# A minibinder on the surface of a SnoaL-like domain

The surface we are looking at belongs to a SnoaL-like domain from Actinoalloteichus. It is assembled from a short piece of helix, neighbouring strands and their loops, and it mixes charged side chains, aromatic rings and accessible backbone. An 82-residue helical minibinder lies across it.

Here is the target: MTGRPMWTLPLTLLLAAGTLAGCTGATDAAPDRGGSAESGPGDASESPDDGAAADVAAPAAAYVTAVAEGDLDGLVDAFDPDGEVIDVTRRIAGHDAIRAWADREVIGGSLAVLEVMPTSDGQELLVHWAPAGSDGWQARYRFTFESDRIAVADLQYA

And here is the starting binder: GPVDLERLFEENPEYREELSEERIELMRELVEAANRGDREAAEAALDRVRALLQENKGSRVFQNAAHALMRLVAKRIREQQQ

A model of the two together, with the target as the first chain:
Amino acid sequence: MTGRPMWTLPLTLLLAAGTLAGCTGATDAAPDRGGSAESGPGDASESPDDGAAADVAAPAAAYVTAVAEGDLDGLVDAFDPDGEVIDVTRRIAGHDAIRAWADREVIGGSLAVLEVMPTSDGQELLVHWAPAGSDGWQARYRFTFESDRIAVADLQYA
Amino acid sequence: GPVDLERLFEENPEYREELSEERIELMRELVEAANRGDREAAEAALDRVRALLQENKGSRVFQNAAHALMRLVAKRIREQQQ
Repeated sequence: MTGRPMWTLPLTLLLAAGTLAGCTGATDAAPDRGGSAESGPGDASESPDDGAAADVAAPAAAYVTAVAEGDLDGLVDAFDPDGEVIDVTRRIAGHDAIRAWADREVIGGSLAVLEVMPTSDGQELLVHWAPAGSDGWQARYRFTFESDRIAVADLQYA
Repeated sequence: GPVDLERLFEENPEYREELSEERIELMRELVEAANRGDREAAEAALDRVRALLQENKGSRVFQNAAHALMRLVAKRIREQQQ
């Protein structure tokens, strides 16, 4: 074992490796899901309409969906290029910093929207946030929108 | 109110059992800085806790303990308003 790969990687390999032996010539017809498939409209599978999720405005929904899908690029792209995150007391400004922060501390976590409250310049979400490896807690994510992007994501404990 | 690390451990005995003395001392350093209002020292200790969180994603007890403490510290810092 070289290094300490993510614990989840070995579990994922268990599922995939176990079925490789049955791969007789089904064909190449399936490979179109190599990441370029029609997942373009995002996750249109109705799961996002758990009531509270249905009221989430598009820029905040892009953040929530990106977390759910582990989509670092999508998370960063939800922000205005000059956008910033306020992670409790820490300010993280601009796409490069947001990407580094999200890669370390957000991707792999679980985010569930519990309530949606409008604000004068955006939306506030009551969420359950669980970074990878933790049980999580309730938090309040206040999003300020500019155009169709997040200008500020103010992430606080509930 | 002041953050009380001993109460946190009383309410969650597994934290004391699972955390090394070095990590407990870092948590104490964070609590003391936050309680005395030393924002710069508290932020430096928070950065060290965050680094340990990334190095220990496989330890659910450490993840839960560190984030529970960070929640208490964040509340304390906000009460002191800055």

The binder's fourth helix brings R50 against the target's R90, and Q54 against the target's R104 and E105. K57, in the following loop, hydrogen-bonds to the backbone of that same R104. Along the binder's fifth helix, R60, Q63 and N64 meet the target loop from G133 to D135, H67 rests on the target's W137, and R71 and A74 lie against the target's Y157.

All the structures and outcomes we discuss come from computer prediction, with no laboratory measurement behind them. Each trial makes one change to the binder and is compared with the best design so far.

## The binder's loop and fifth helix

We begin with S59N, in the loop before the fifth helix, and predicted binding is stronger. Neither serine nor asparagine keeps a steady contact with the target, so the contacts do not explain the gain. Asparagine may suit the local backbone shape, but that is conjecture. We carry S59N forward.

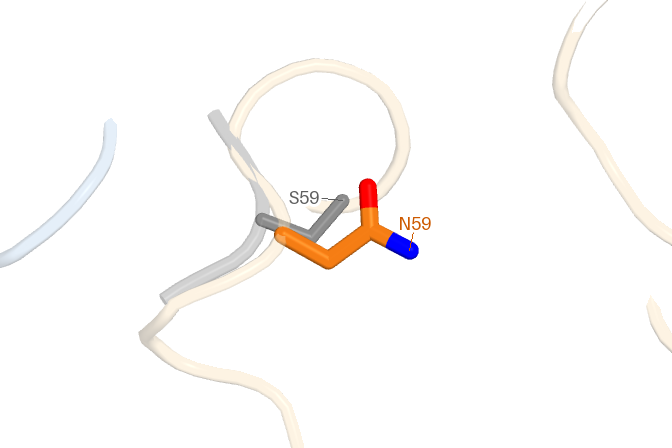
S59N, with no target residue near enough to draw; in the close-ups, the old side chain is gray, the new one orange and target residues blue. Dashes in these pictures mark polar contacts in a single prediction; the description keeps to bonds found in a majority of the models.

Next is N64Y, in the fifth helix, and the modelled interaction gets much weaker. The asparagine sits against the target's D135 and hydrogen-bonds to both its side chain and its backbone. Tyrosine keeps only the side-chain bond. The binder shifts and finds new contacts elsewhere, but its K57 and R60 lose their bonds to the target backbone. A compact amide seems to fit here in a way that a large ring cannot.

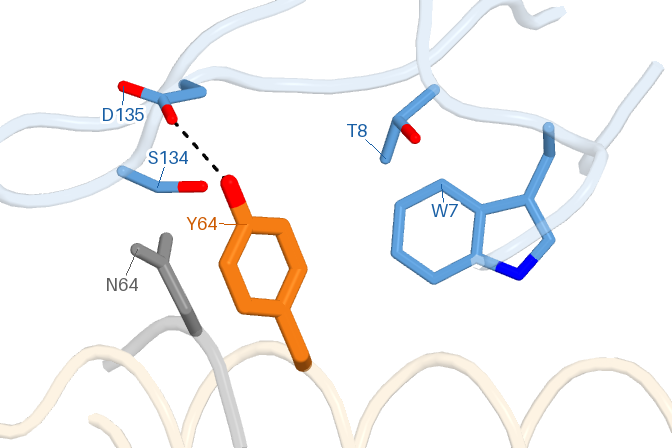
N64Y, shown with the target's W7, T8, S134 and D135.

Further along the helix, R71F ranks lower. Arginine's long side chain lies against both W137 and Y157 of the target, while phenylalanine reaches only Y157. The binder moves, and its E43 loses a hydrogen bond to the target's T89. A ring might look natural beside aromatic residues, but this rigid one may be awkward to accommodate.

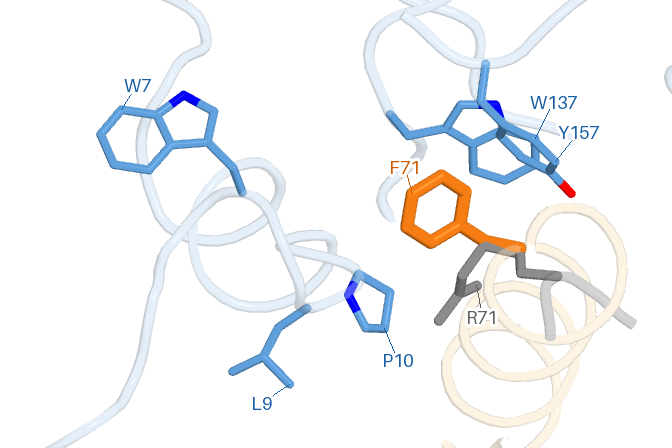
R71F among the target's W7, L9, P10, W137 and Y157.

One position earlier, M70W is predicted to destabilize the complex greatly. Methionine only grazes the target's Y157, whereas tryptophan presses against D87, V88 and Y157. Yet the binder is displaced, and its A74 comes off Y157. The likely lesson is that a bulky residue can gain contacts of its own while spoiling the seating of its helix.

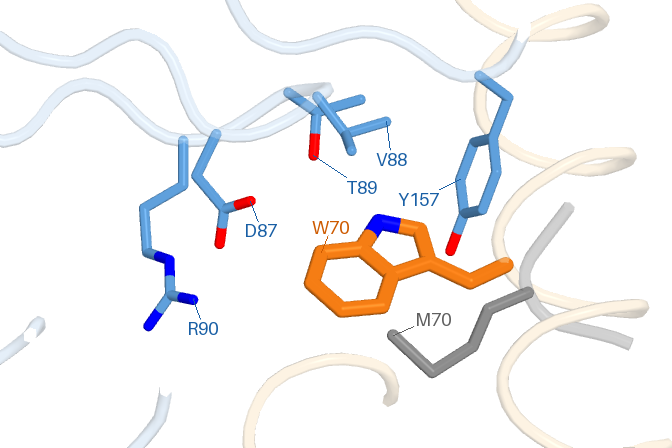
M70W beside the target's D87, V88, T89, R90 and Y157.

With R71A, predicted binding is essentially unchanged. Alanine still touches the target's Y157 but no longer reaches W137. The binder stays in place with small adjustments: its E43 trades the hydrogen bond to the target's T89 for simple contact, and its R50 gains a bond to the backbone of the target's D87. Since alanine also gives up W137, that loss alone cannot account for the phenylalanine result. We keep arginine.

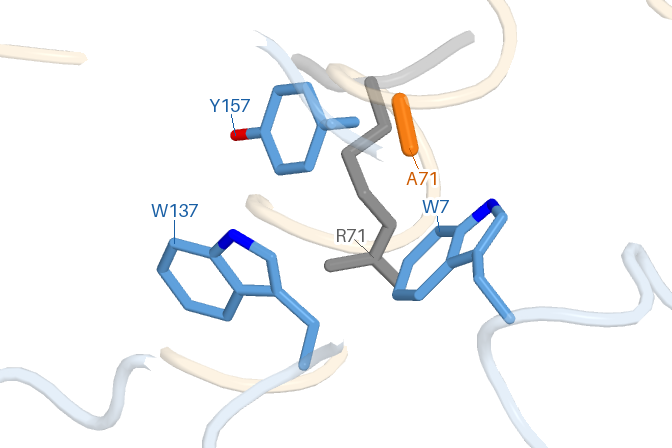
R71A with the target's W7, W137 and Y157.

## Around the target's R104 and its S134 loop

Moving to the fourth helix, we try Q54M, which ranks far lower. Glutamine rests against the target's R104. Methionine makes only glancing contact with R104 and E105, and the binder changes position. The two side chains are similar in size, so the polar amide may be what suits this charged patch.

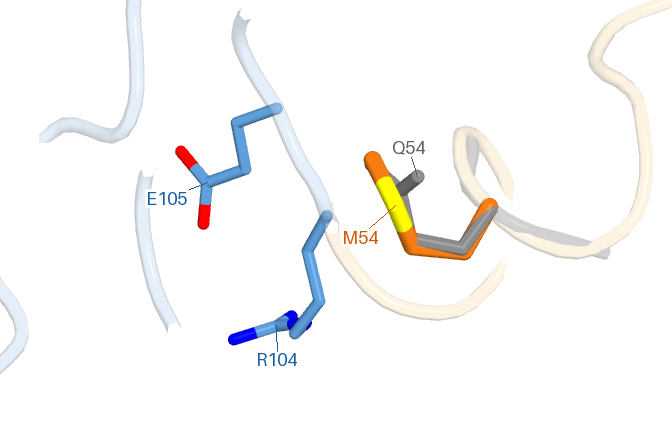
Q54M facing the target's R104 and E105.

Q63D, in the fifth helix, leaves the modelled interaction about as strong as before. Glutamine lies against the target's G133 and S134, and the shorter aspartate gives up G133 but hydrogen-bonds to S134. As the binder shifts, its H67 gains a bond to the target's Y157, while its N64 loses the bond to the backbone of D135. Gains and losses appear to cancel, and glutamine stays.

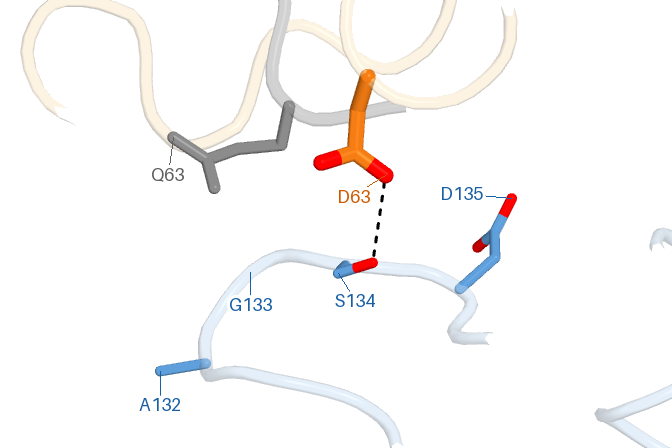
Q63D along the target loop of A132, G133, S134 and D135.

In the same helix, R71S ranks level with the best design so far. Like alanine, serine keeps the target's Y157, lets go of W137 and brings the same adjustments elsewhere. A small side chain seems acceptable here, with or without a hydroxyl, but we do not carry it forward.

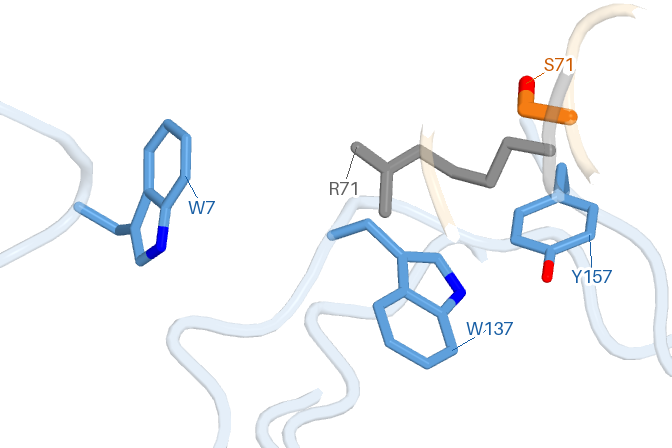
R71S near the target's W7, W137 and Y157.

Predicted binding is weaker with Q54R, back in the fourth helix. Arginine touches the target's R104, as glutamine does, but now two positive charges sit close together. The binder shifts, and its K57 loses the bond to the R104 backbone. Repulsion is a plausible contributor, although uncharged methionine fares worse still, so charge cannot be all that matters at this position.

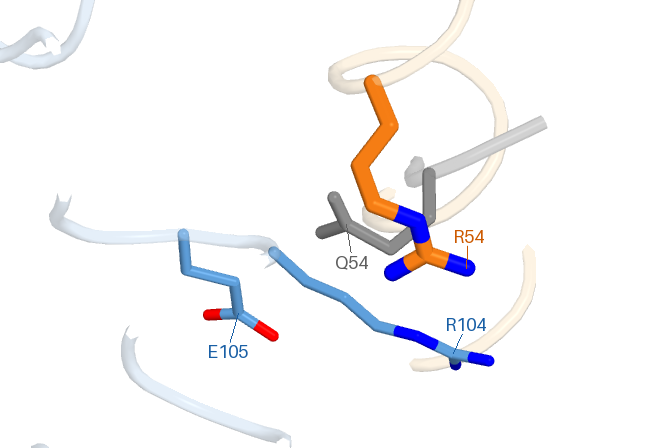
Q54R next to the target's R104 and E105.

A helical turn away, R50M makes the modelled interaction far weaker. The original arginine lies against the target's R90, a pairing of like charges that we might expect to be a liability. But methionine leaves R90 and touches T12 in a shifted complex, and the binder's E43 loses its bond to the target's T89. Arginines can stack their flat ends together despite their charge, which may be what happens here.

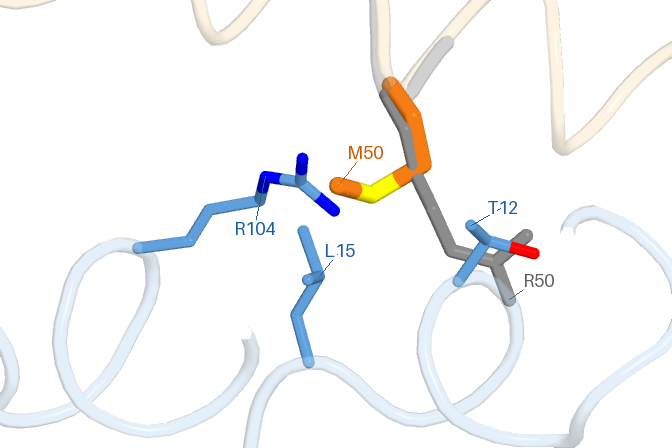
R50M with the target's T12, L15 and R104.

At the start of the fifth helix, R60A is predicted to destabilize the complex. Arginine forms a salt bridge with the target's D135 and a hydrogen bond to the backbone of S134. Alanine can do neither and only brushes G133, though the binder holds its position. This suggests that a longer, polar side chain is useful here, without telling us whether its charge matters.

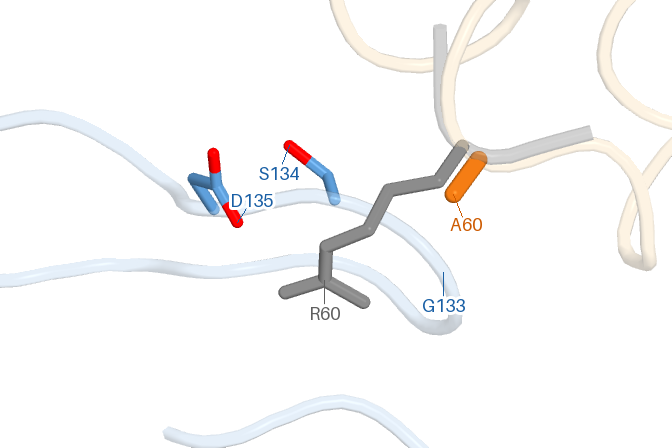
R60A by the target's G133, S134 and D135.

K57L, in the binder's loop, ranks much lower. Lysine hydrogen-bonds to the backbone of the target's R104, which leucine's hydrocarbon side chain cannot do. Leucine ends up skimming the target's A132 and G133, the binder moves, and its R60 loses the bond to the S134 backbone. The lysine probably acts as a tether that helps position its neighbours.

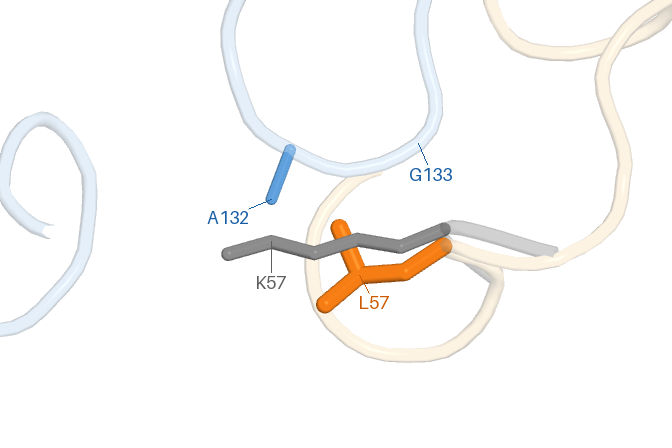
K57L with the target's A132 and G133.

R50V, in the fourth helix, gives far weaker predicted binding. The short, branched valine loses the target's R90 and makes only faint contact with R104. The binder shifts, breaking the bonds from its E43 to the target's T89 and from its R60 to the S134 backbone. Both a long and a short hydrophobic replacement let go of R90, which supports the idea that arginine helps seat this helix.

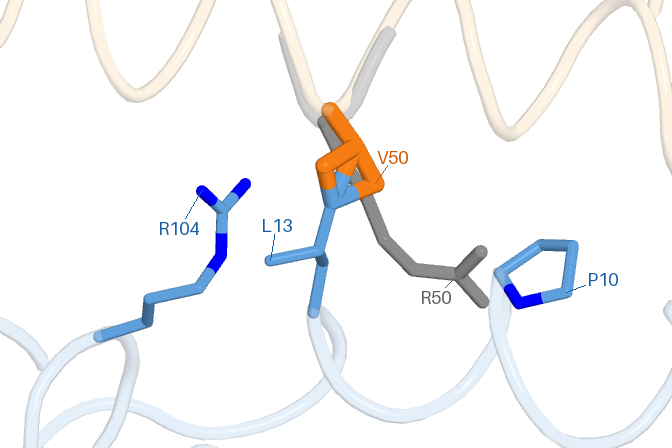
R50V with the target's P10, L13 and R104.

## The fifth helix, facing P131 through Y157

In the middle of the fifth helix, H67Y is predicted to stabilize the complex. Histidine lies against the target's P131 and W137. Tyrosine keeps both and also reaches S134, with some movement of the binder. Aromatic rings pair well with proline and tryptophan, and the longer tyrosine seems to cover this patch more fully. The best design so far now carries S59N + H67Y.

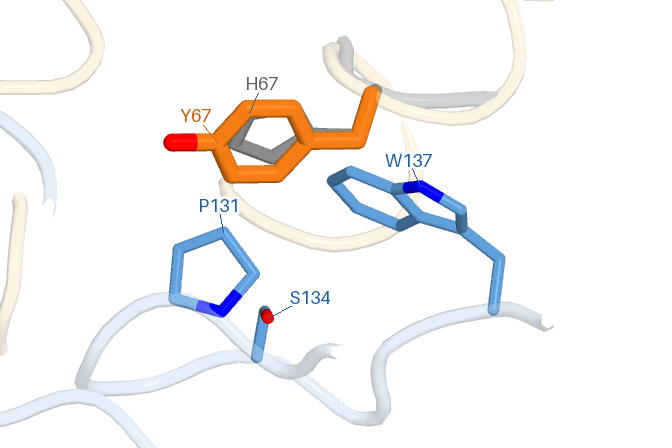
H67Y against the target's P131, S134 and W137.

On that design we try R71D, a turn further on, and the modelled interaction gets much weaker. Aspartate keeps the target's Y157 and loses W137, while the binder shifts and its L8 meets the target's W7. Alanine and serine lose W137 without penalty, so the likelier problem is a negative charge held close to aromatic faces. Aspartate is also a poor helix former.

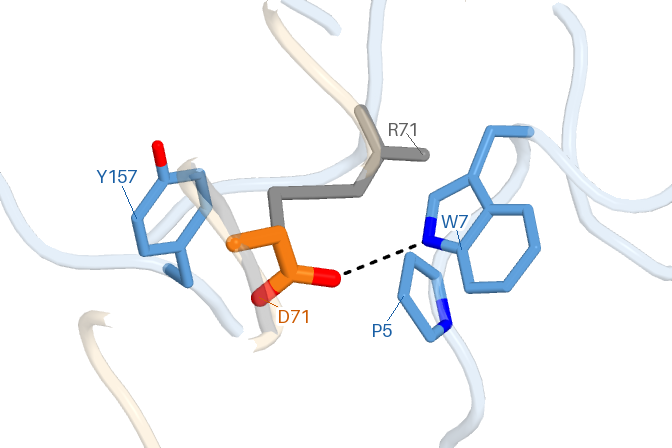
R71D with the target's P5, W7 and Y157.

R71K makes no appreciable difference to predicted binding. Lysine, too, touches the target's Y157 without W137, and the rest of the interface holds steady. A flexible, positive side chain appears to stand in comfortably for arginine, but it offers no gain, so arginine remains.

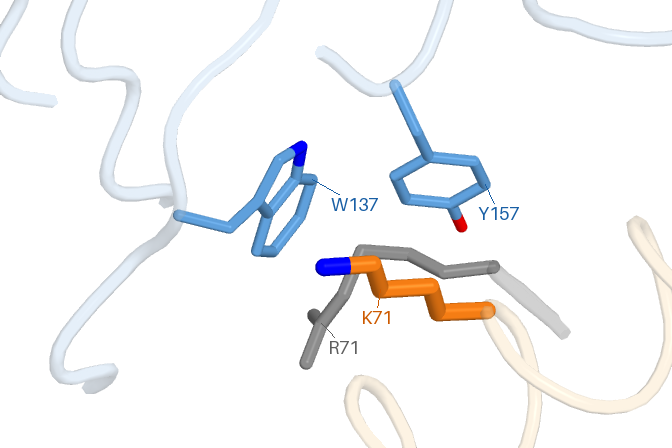
R71K alongside the target's W137 and Y157.

Enlarging the mid-helix ring with Y67W ranks the design lower. Tryptophan retains the target's P131 and W137 but loses S134. The binder shifts, and a new salt bridge from its R50 to the target's E105 does not make up the difference. Of the rings tried here, only tyrosine reaches S134, so shape seems to count for more than size.

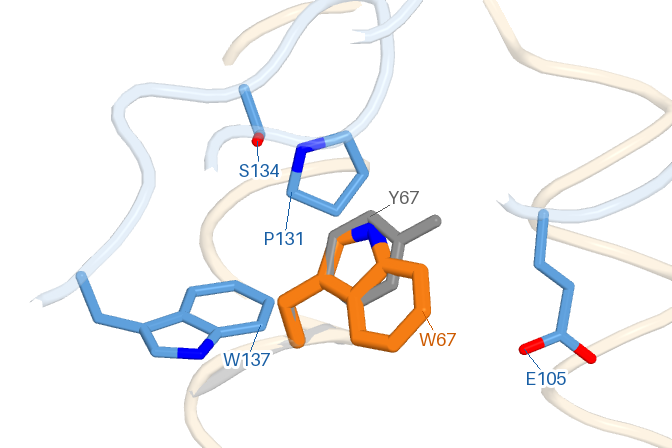
Y67W with the target's E105, P131, S134 and W137.

Reversing the charge at the start of the helix with R60E leaves the ranking about the same. In this design, arginine lies against the target's G133 and S134, bonds to the S134 backbone and pairs with D135. Glutamate keeps only the G133 contact, the binder moves, and its Q63 comes off S134. The contacts do not explain why this is tolerated, but the salt bridge looks dispensable, at least with Y67 present. We stay with arginine.

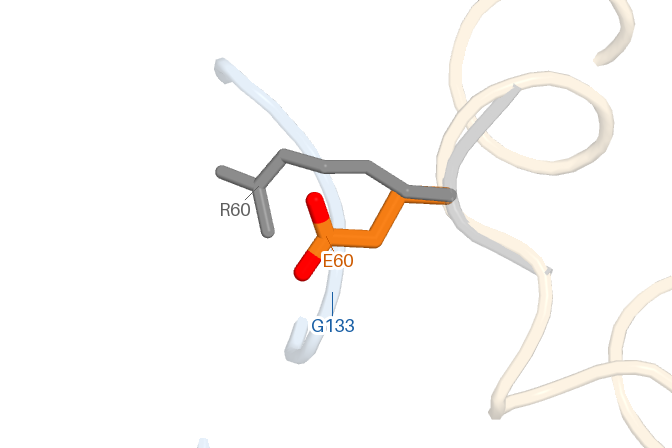
R60E beside the target's G133.

At the same position, R60L is predicted to destabilize the complex severely. Leucine touches the target's S134, makes neither of arginine's polar bonds, and the binder shifts. Glutamate lacks those bonds too, so their loss is not a sufficient explanation. Taking alanine, glutamate and leucine together, this position seems to prefer a long, water-friendly side chain of either charge.

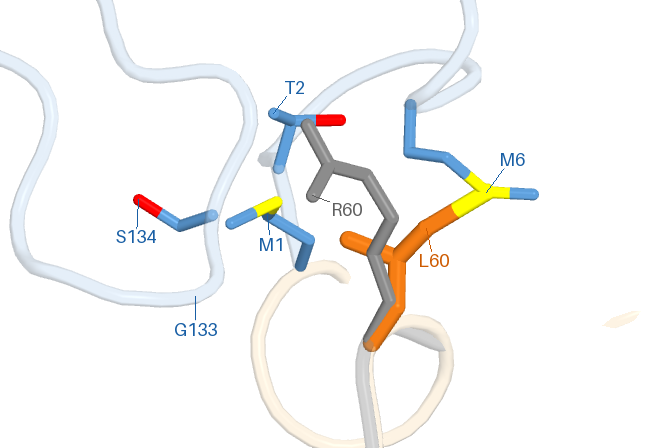
R60L with the target's M1, T2, M6, G133 and S134.

## The whole interface

The best design overall is S59N + H67Y. Its predicted binding is far stronger than that of the starting binder, and its interface is modelled with confidence.

Its sequence is: GPVDLERLFEENPEYREELSEERIELMRELVEAANRGDREAAEAALDRVRALLQENKGNRVFQNAAYALMRLVAKRIREQQQ

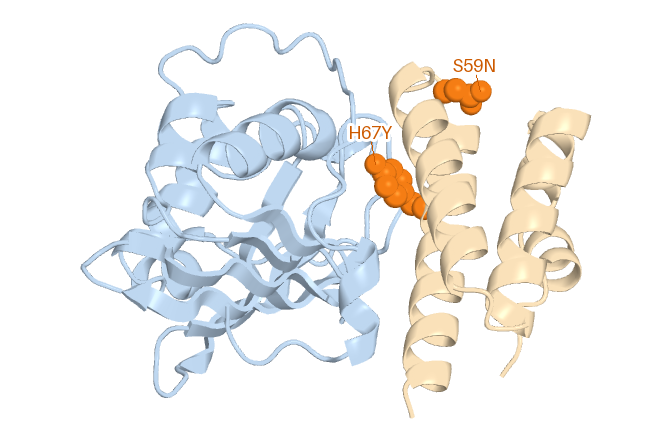
The final complex, with the target in pale blue, the binder in pale orange and the side chains that differ from the start as orange spheres.

So what does this target want? The predictions favor a polar binder surface with one well-fitted aromatic ring: tyrosine at position 67, covering the target's P131, S134 and W137. Around it they favor the binder's R50 against the target's R90, a glutamine at 54 near R104, K57 bonded to the R104 backbone, and the compact N64 on D135. Asparagine is preferred to serine at 59, for reasons the contacts leave open.

Other binder positions allow more freedom. Position 60 accepts arginine or glutamate, and 63 accepts glutamine or aspartate. Position 71, which joins A74 on the target's Y157, accepts small or positive side chains.

The predictions argue against hydrophobic replacements at 50, 54, 57 and 60, against arginine at 54, and against aspartate at 71. They also disfavor extra aromatic bulk, whether tyrosine at 64, tryptophan at 67 or 70, or phenylalanine at 71.